# Designing a minibinder against a bacterial ACT domain

The target is a bacterial amino acid-binding ACT domain-containing protein, possibly just one domain of it: MRRDLAVRLPDEPGALARLGEAFGRAGVSVEGGGGFAGVVHFLVANDDAAVRAVRDLGFELLGVQDVVTVRLDQERPGQLGAIGRAMGDAGVNITCVYSDHDHQLILCVDDLPAAERVATAWRS

The starting binder has 66 residues: ELTLRDFSSYRQFIDKKSGKDYLILIDRKGKVFLATVNDIDKLENIEKFKSYDEARKKVDELIAAS

A model of the two together, with the target as the first chain:
């Protein structure tokens, strides 16, 4: 199971390189993610090893969370709006969104059970 | 024995004065817990809370009181 790992990246040259090299040495594959405003999110299957690599560098781990994965129809515009509306109507806030390396939308949410119900309905 | 993988999420709050590492954890049914982590990533002092906000208030109080 792949999880989201959130890290506060030091605001200096080479910080991402140090983290990426540490992930490489630990055998951690980054399968998606993104960075914004000094926080970087990594989609990883081996979150124990990834957390250890972050901590060994002295970088700030913000948290780890399960994600919701959905596939959007790339032939139809408006799919992001549709899934966003479905989550909103269910009272779910999407706190982070990015794509994996296989064209799947990855959602971090504030109510995982509710979000999983929406995603199940989306796929049906 | 509960491990970090038994929870759908956890967020870390470090008390820089004491060095204590607090986690707010949420299980896959949406239940909220507060715990501390020892040197080998073992969860200690696991306490259930009614909501994330209540657990966060407790963490803020513990850090302020240290």
């Amino acid at each position: 199971m792949r999880r989201d790992l959130a890290v506060r990246l030091p605001d200096e040259p080479g910080a991402l390189a140090r983290l990426g090299e540490a992930f490489g040495r630990a055998g951690v594959s980054v399968e998606g993610g993104g960075g914004f405003a000094g926080v970087v999110h990594f989609l990883v299957a081996n979150d124990d090893a990834a957390v250890r690599a972050v901590r060994d560098l002295g970088f700030e781990l913000l948290g780890v969370q399960d994600v919701v994965t959905v596939r959007l129809d790339q032939e139809r515009p408006g799919q992001l709006g549709a899934i966003g509306r479905a989550m909103g109507d269910a009272g779910v806030n999407i706190t982070c969104v990015y794509s994996d390396h296989d064209h799947q939308l990855i959602l971090c949410v504030d109510d995982l059970p509710a979000a999983e119900r929406v995603a199940t309905a989306w796929r049906s | 024995e509960l491990t970090l993988r038994d929870f759908s999420s956890y967020r870390q709050f470090i008390d820089k004065k004491s060095g204590k590492d607090y986690l707010i954890l949420i299980d896959r049914k949406g239940k909220v817990f507060l715990a501390t982590v020892n040197d080998i990533d073992k969860l200690e002092n696991i306490e259930k809370f009614k909501s994330y906000d209540e657990a966060r208030k407790k963490v803020d109080e513990l850090i302020a009181a240290s």

The site centres on a target strand running from Glu60 to Gln65 and on Asp66 just beyond it. Arg3, a helix bearing Asp48 and Arg55, and the stretch from Asp110 to Pro113 lie around it. The binder's first strand pairs with the target's, backbone to backbone, through binder Ser8, Tyr10 and Gln12. Binder Arg5, Arg28 and Asp41 form salt bridges with target Asp48, Asp66 and Arg55, respectively.

All structures and binding effects here are predicted rather than measured, and could be mistaken. Each variant edits the current lead, the best binder so far, and is compared with it.

## 1. What happens with serine 8 to alanine, leucine 23 to tyrosine and asparagine 45 to aspartate?

The predicted effect is negative. Binder Ser8 lies against target Asp66 in the starting design, while the other two positions make no lasting contact. The variant cannot be placed reliably, so the cause is unclear, and the starting design stays.

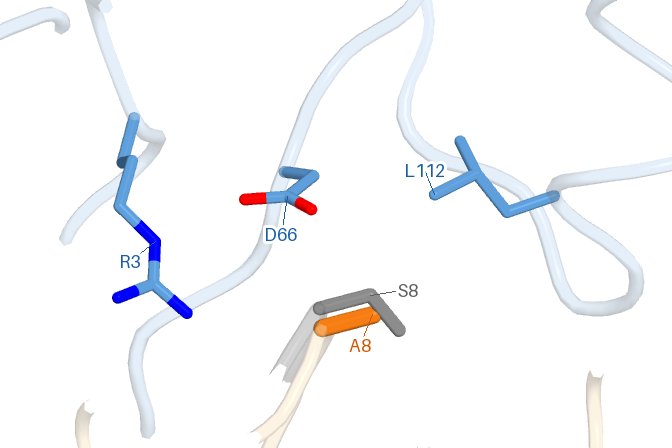
Serine 8 to alanine near target Arg3, Asp66 and Leu112, with the old side chain gray, the new one orange and target residues blue. Only one of the repeated predictions is pictured each time, with dashes for its possible hydrogen bonds; the text goes by what most predictions agree on, which may be fewer bonds.

## 2. What about serine 8 to alanine, aspartate 21 to glutamate and glycine 30 to asparagine?

This variant is predicted to improve binding and becomes the current lead. Ala8 keeps the backbone hydrogen bond with target Asp66. The longer Glu21 forms a salt bridge with target Arg55, which aspartate only grazes. Asn30 hydrogen-bonds to target Asp111 and rests against it and Pro113, where glycine offers little. The added reach may help, though no edit is isolated.

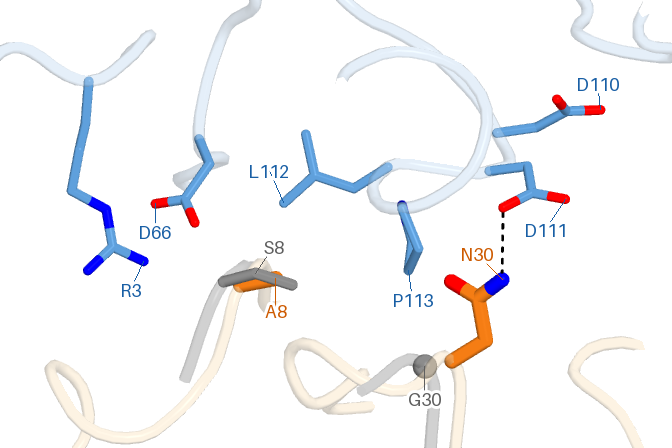
Serine 8 to alanine and glycine 30 to asparagine, with target Arg3, Asp66, Asp111 and Pro113.

## 3. How do arginine 11 to aspartate, glutamine 12 to arginine and asparagine 45 to aspartate fare?

Together they are predicted to boost binding, and all three carry forward. Arg12 keeps glutamine's bonds to the backbone of target Leu61 and Leu62 and adds packing against Leu61. It also trades a hydrogen bond with target Arg55 for a nearby like charge, normally a cost. Position 11 stays marginal and 45 stays off the interface, so the contacts explain the gain only partly.

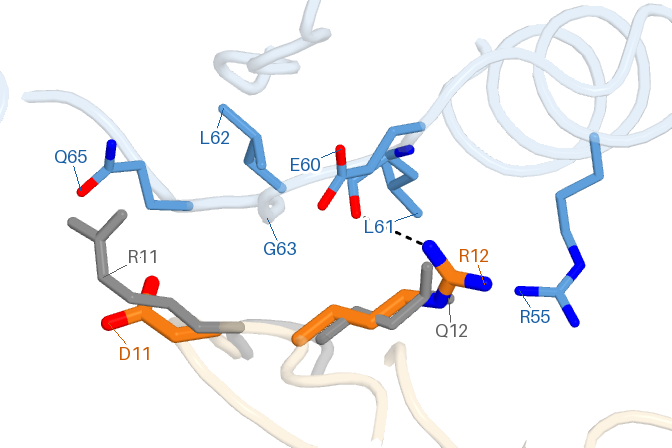
Glutamine 12 to arginine and arginine 11 to aspartate, with target Arg55, Leu61, Leu62 and Gly63.

## 4. What follows from leucine 4 to tyrosine, aspartate 11 to leucine and lysine 29 to alanine?

The predicted effect is strongly negative, and the lead stands. Position 4 loses a faint touch on target Arg3, while 11 and 29 remain at the fringe. Such small contact changes do not account for the drop.

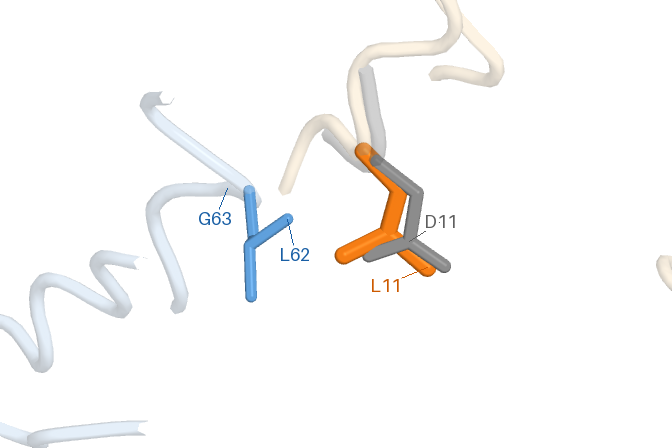
Aspartate 11 to leucine beside target Leu62 and Gly63.

## 5. And alanine 8 to asparagine, aspartate 11 to phenylalanine and lysine 29 to arginine?

These are predicted to impair binding severely and are discarded. Asn8 gains contact with target Asp66 and Leu112, and Phe11 with Gln65. However, position 29 no longer brushes target Pro113, and binder Glu21 loses its salt bridge with Arg55. Added contact need not mean a better fit.

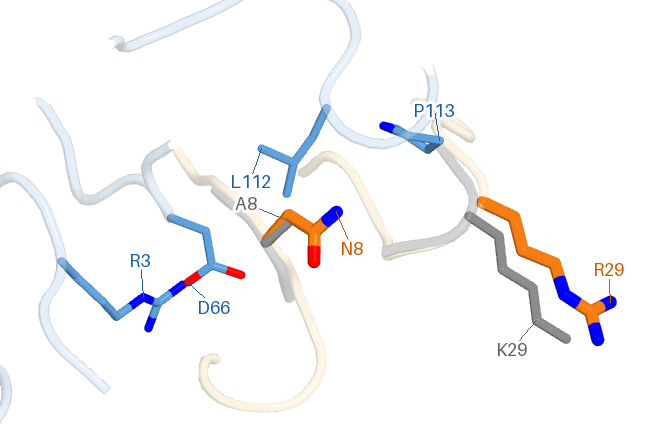
Alanine 8 to asparagine and lysine 29 to arginine, with target Arg3, Asp66, Leu112 and Pro113.

## 6. What comes of tyrosine 10 to histidine, arginine 12 to isoleucine and aspartate 41 to glutamine?

The combination is predicted to diminish binding, leaving the lead unchanged. His10 preserves the contacts with target Val64. Ile12 lies against target Leu61 and Leu62, but its hydrocarbon side chain cannot hydrogen-bond to the Leu61 backbone. Neutral Gln41 gives up the salt bridge with target Arg55. Either polar loss could contribute.

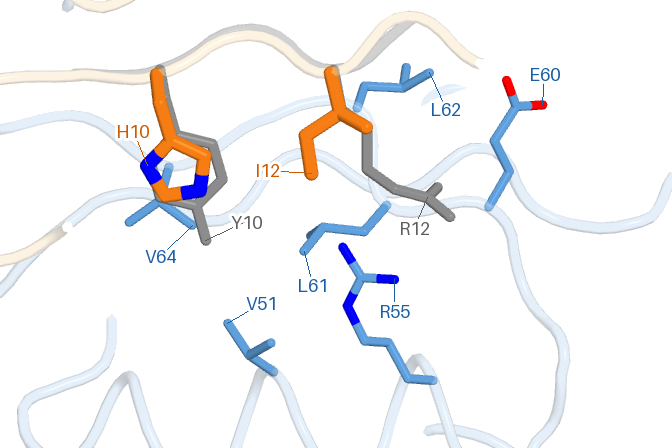
Arginine 12 to isoleucine and tyrosine 10 to histidine, with target Arg55, Leu61, Leu62 and Val64.

## 7. What does alanine 8 to asparagine do alone?

It is predicted to impair binding sharply, so alanine stays. The backbone bonds to target Arg3 and Asp66 survive, and the larger side chain now meets Leu112. Binder Arg28 also moves away from the like charge of Arg3. Nothing obviously favorable is lost, so crowding is a plausible but unproven explanation.

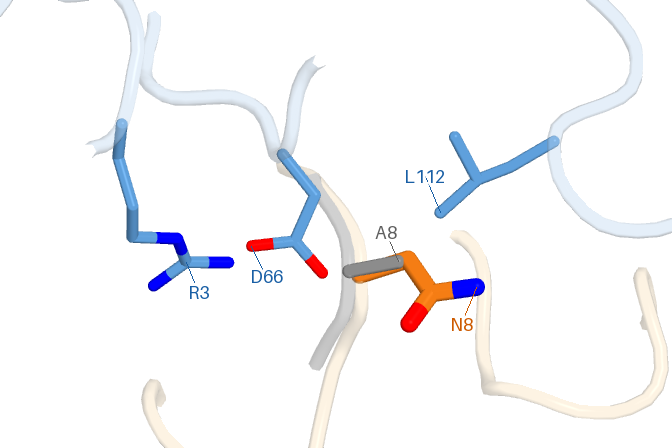
Alanine 8 to asparagine among target Arg3, Asp66 and Leu112.

## 8. How about phenylalanine 7 to alanine, alanine 8 to methionine and asparagine 30 to glutamine?

The predicted effect is heavily negative, and none is kept. Ala7 retains its backbone bond to target Arg3. Met8 loses its own and presses against target Asp66 and Leu112, while Gln30 lets go of Asp111. Binder Leu4 and Arg5 gain backbone bonds to Arg3, and Arg5 loses a salt bridge with target Asp47, suggesting a shifted loop.

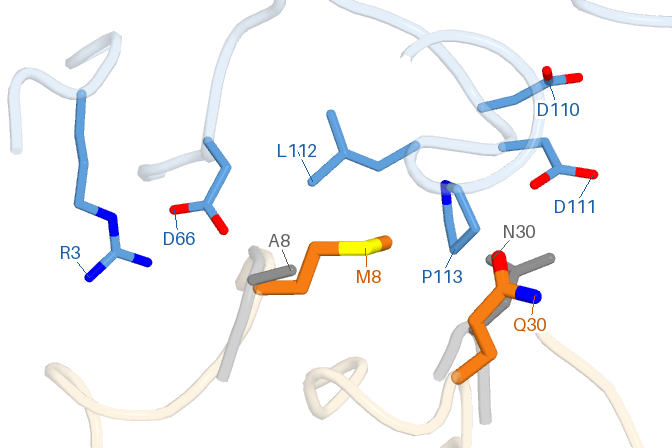
Alanine 8 to methionine and asparagine 30 to glutamine, with target Arg3, Asp66, Asp111, Leu112 and Pro113.

## 9. Where do serine 9 to isoleucine, aspartate 11 to phenylalanine and arginine 28 to lysine take the design?

They are predicted to diminish binding greatly and are dropped. In the lead, Ser9 touches target Gln65 and Arg28 pairs with Asp66. Lysine keeps the charge with less reach, but no dependable complex emerges to show which edit matters.

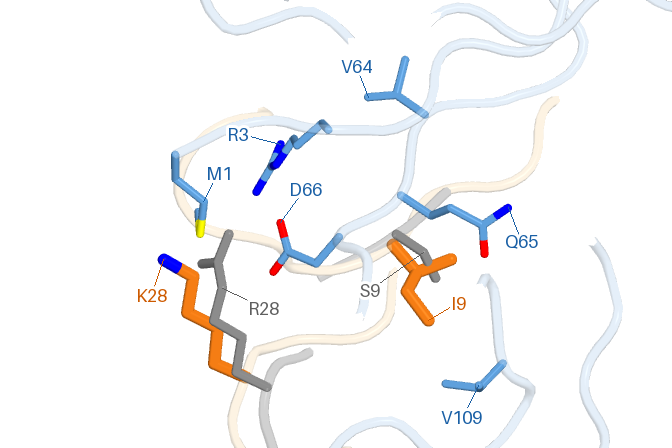
Arginine 28 to lysine and serine 9 to isoleucine, with target Arg3, Gln65 and Asp66.

## 10. What is the effect of isoleucine 26 to lysine?

The predicted effect is positive, making this the current lead. Isoleucine, on the binder's second strand, has no regular contact with the target. Lysine reaches across and hydrogen-bonds to the backbone of target Asp110. A long, positively charged donor probably suits this acidic loop.

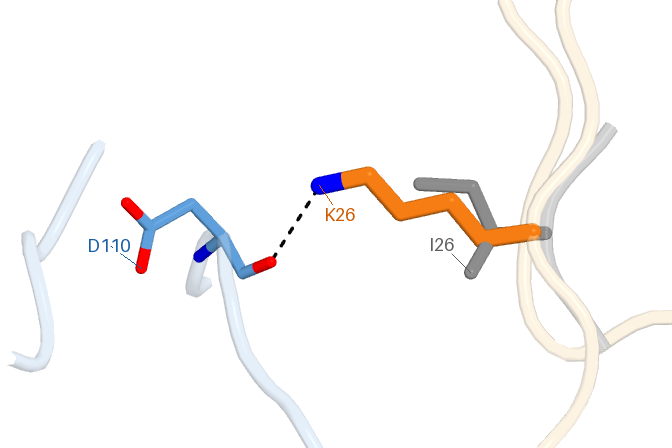
Isoleucine 26 to lysine beside target Asp110.

## 11. What happens with tyrosine 10 to glutamate and asparagine 30 to histidine?

The pair is predicted to impair binding badly and is set aside. His30 keeps its neighbours and adds a bond to the target Asp110 backbone. Glu10 maintains strand pairing but loses tyrosine's contact with target Leu61, and binder Arg12 loses its bond to that residue. A charge probably suits this nonpolar patch less than a ring does.

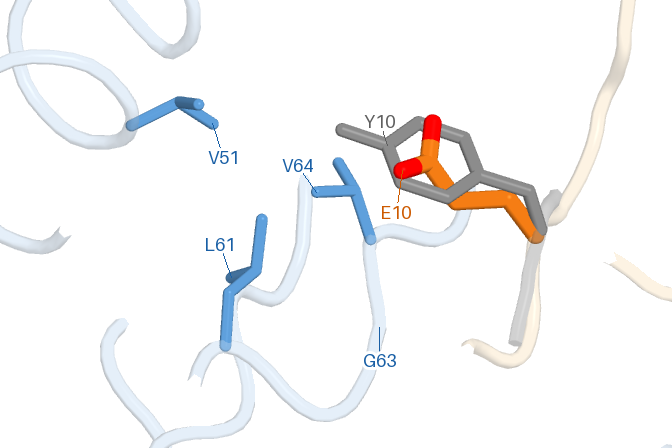
Tyrosine 10 to glutamate, with target Val51, Leu61, Gly63 and Val64.

## 12. What about serine 9 to arginine and glutamate 54 to aspartate?

The predicted effect is about neutral, so the lead holds. Arg9 lies against target Gln65 as serine does, and position 54, in the binder's helix, stays clear of the target. Binder Tyr10 slips off target Leu61 with no evident net cost.

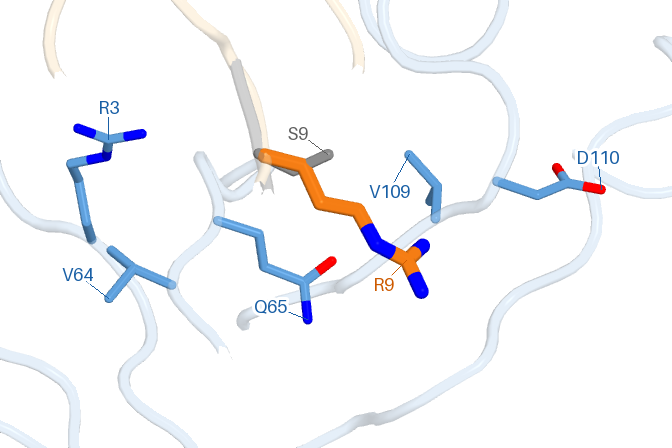
Serine 9 to arginine, with target Arg3, Val64, Gln65, Val109 and Asp110.

## 13. How does aspartate 41 to glutamine fare alone?

It is predicted to diminish binding steeply, and aspartate is retained. The salt bridge with target Arg55 dwindles to a glancing touch. Since this is the only edit, the negative charge on the binder's fourth strand appears important.

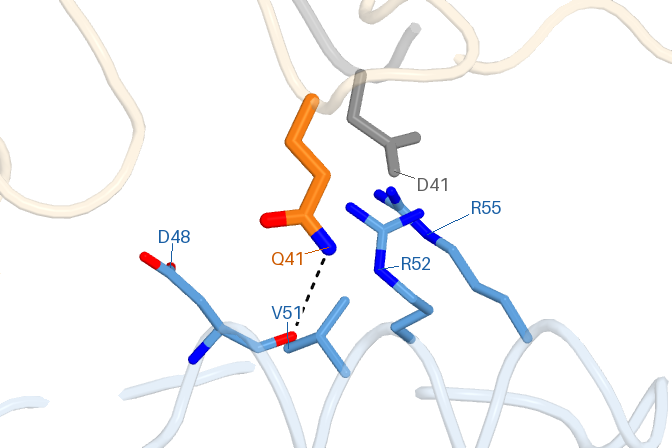
Aspartate 41 to glutamine near target Asp48, Val51, Arg52 and Arg55, with the old binder overlaid on the new pose.

## 14. And phenylalanine 7 to tyrosine, aspartate 11 to glycine and arginine 12 to glutamine?

The predicted effect is very negative, and the lead stays. Positions 7 and 11 keep their contacts. Gln12 retains its bonds to the target backbone and removes the like charge near Arg55, but neither it nor binder Tyr10 now rests on target Leu61. That loss may matter, or glycine may loosen the pairing strand.

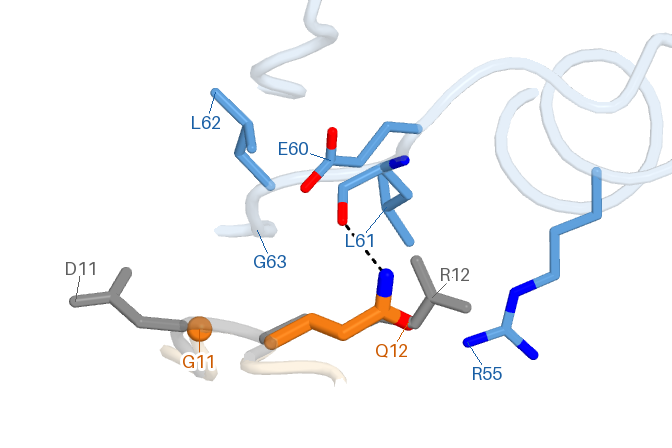
Arginine 12 to glutamine and aspartate 11 to glycine, with target Arg55, Leu61, Leu62 and Gly63.

## 15. What follows from phenylalanine 7 to glycine, arginine 12 to methionine and arginine 28 to tyrosine?

This set is predicted to impair binding greatly and goes no further. Methionine cannot replace Arg12's side-chain bond to target Leu61, nor tyrosine Arg28's salt bridge with Asp66. The variant's placement is too uncertain to confirm either explanation.

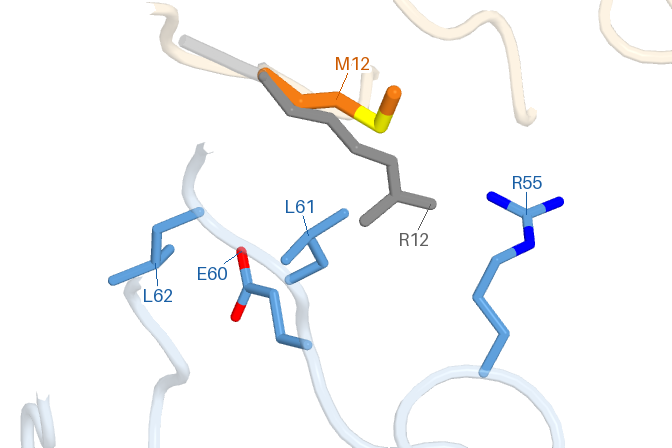
Arginine 12 to methionine near target Arg55, Leu61 and Leu62, with the variant overlaid on the earlier design's pose.

## 16. What comes of alanine 8 to glutamine, arginine 12 to lysine and glutamate 21 to lysine?

They are predicted to diminish binding drastically and are not adopted. No trustworthy complex results. Glutamine may crowd position 8, Lys12 may not reproduce arginine's hold on target Leu61, and Lys21 would bring positive charge toward target Arg55.

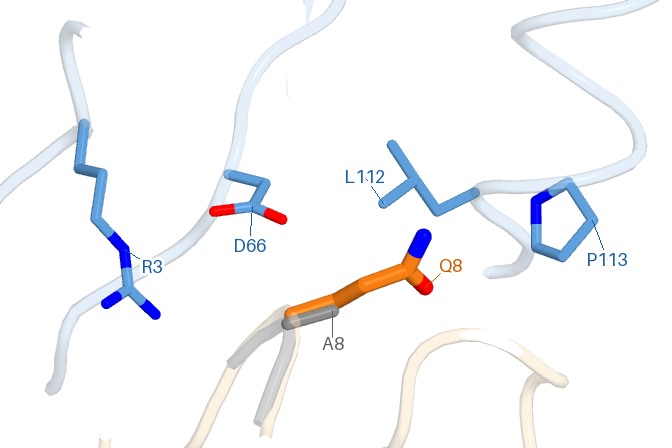
Alanine 8 to glutamine near target Arg3, Asp66 and Leu112, with the variant overlaid on the earlier design's pose.

## 17. How do serine 9 to arginine and leucine 23 to tyrosine fare?

They are predicted to boost binding, and both enter the current lead. Arg9 stays against target Gln65, while Tyr23 hydrogen-bonds to target Arg55, which leucine cannot do. Binder Arg5 gains contact with target Asp48, and Tyr10 leaves Leu61. Variant 12's neutral result points to tyrosine as the likelier contributor, though it is never tested alone and also appears in the unfavorable variant 1.

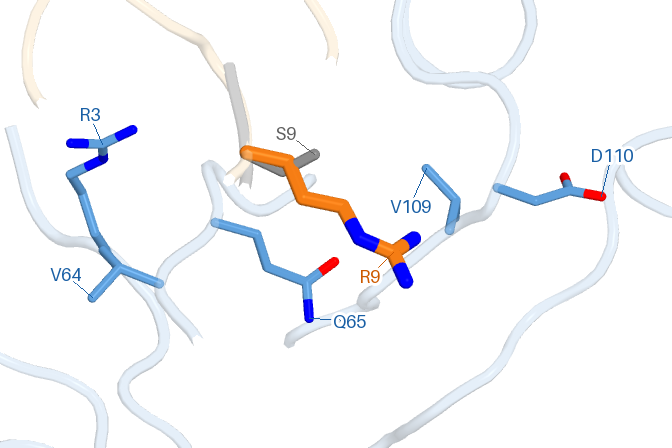
Serine 9 to arginine, with target Arg3, Val64, Gln65, Val109 and Asp110.

## 18. What about alanine 8 to proline, tyrosine 23 to tryptophan and lysine 26 to phenylalanine?

The predicted effect is severely negative, so the lead remains. The binder finds no reliable position. Proline lacks the backbone hydrogen used in strand pairing, tryptophan lacks the hydroxyl that suits target Arg55, and phenylalanine cannot donate a bond to target Asp110. Any could be responsible.

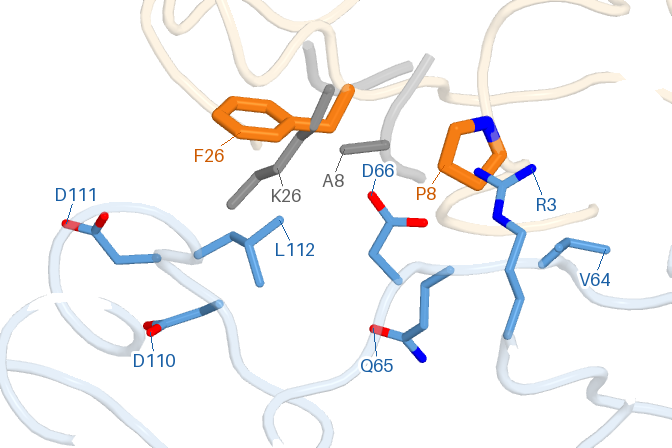
Alanine 8 to proline and lysine 26 to phenylalanine near target Arg3, Asp66 and Asp110, with the variant overlaid on the earlier design's pose.

## 19. What happens with leucine 4 to lysine, phenylalanine 7 to asparagine and lysine 26 to isoleucine?

These are predicted to impair binding heavily and are left out. Restoring isoleucine removes the donor to target Asp110. The loop edits may also disturb position 7's backbone bond to target Arg3, but the complex is too uncertain to tell.

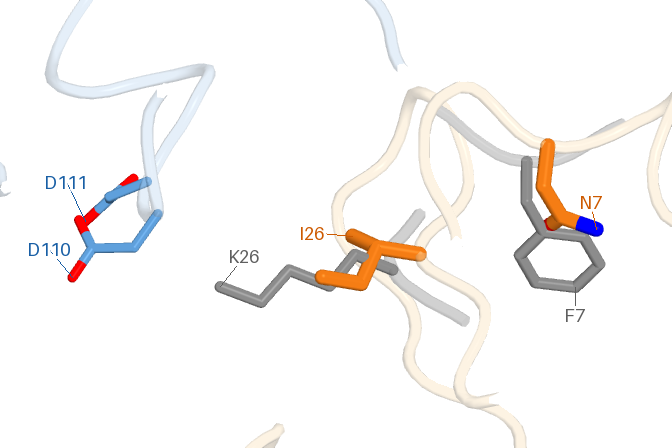
Phenylalanine 7 to asparagine and lysine 26 to isoleucine, with target Asp110 and Asp111.

## What does this target want from a binder?

The best design is variant 17, which also carries the edits of variants 2, 3 and 10. It is predicted to bind far better than the start, with a confidently modelled interface: ELTLRDFARYDRFIDKKSGKEYYILKDRKNKVFLATVNDIDKLEDIEKFKSYDEARKKVDELIAAS

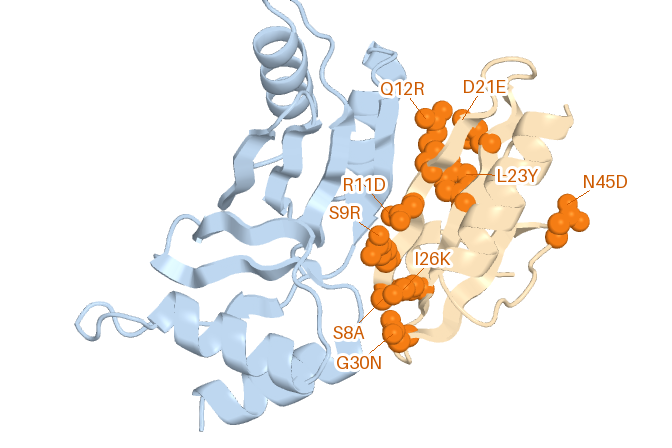
The final complex, with the target pale blue, the binder pale orange and side chains that differ from the start as orange spheres.

The predictions favor a binder strand paired through positions 8, 10 and 12 with target Asp66, Val64 and Leu62, with the backbone at 7 and 8 also holding target Arg3. They prefer a small residue at 8, tyrosine at 10 against Val64, and arginine at 12 against Leu61. Position 9 accepts serine or arginine.

Around that strand, they favor polar side chains that reach the target: binder Arg5 to Asp48, Tyr23 to Arg55, Lys26 to the Asp110 backbone, and Asn30 to Asp111 and Pro113. Binder Asp41 is also worth keeping, although its salt bridge with Arg55 is not among the final modelled contacts.

The clearest things to avoid, each tested alone, are asparagine at 8 and neutral glutamine at 41. On the weaker evidence of combined edits, the predictions also disfavor other large residues or proline at 8, glutamate at 10, replacing Asp11, and nonpolar side chains at 12 or 26.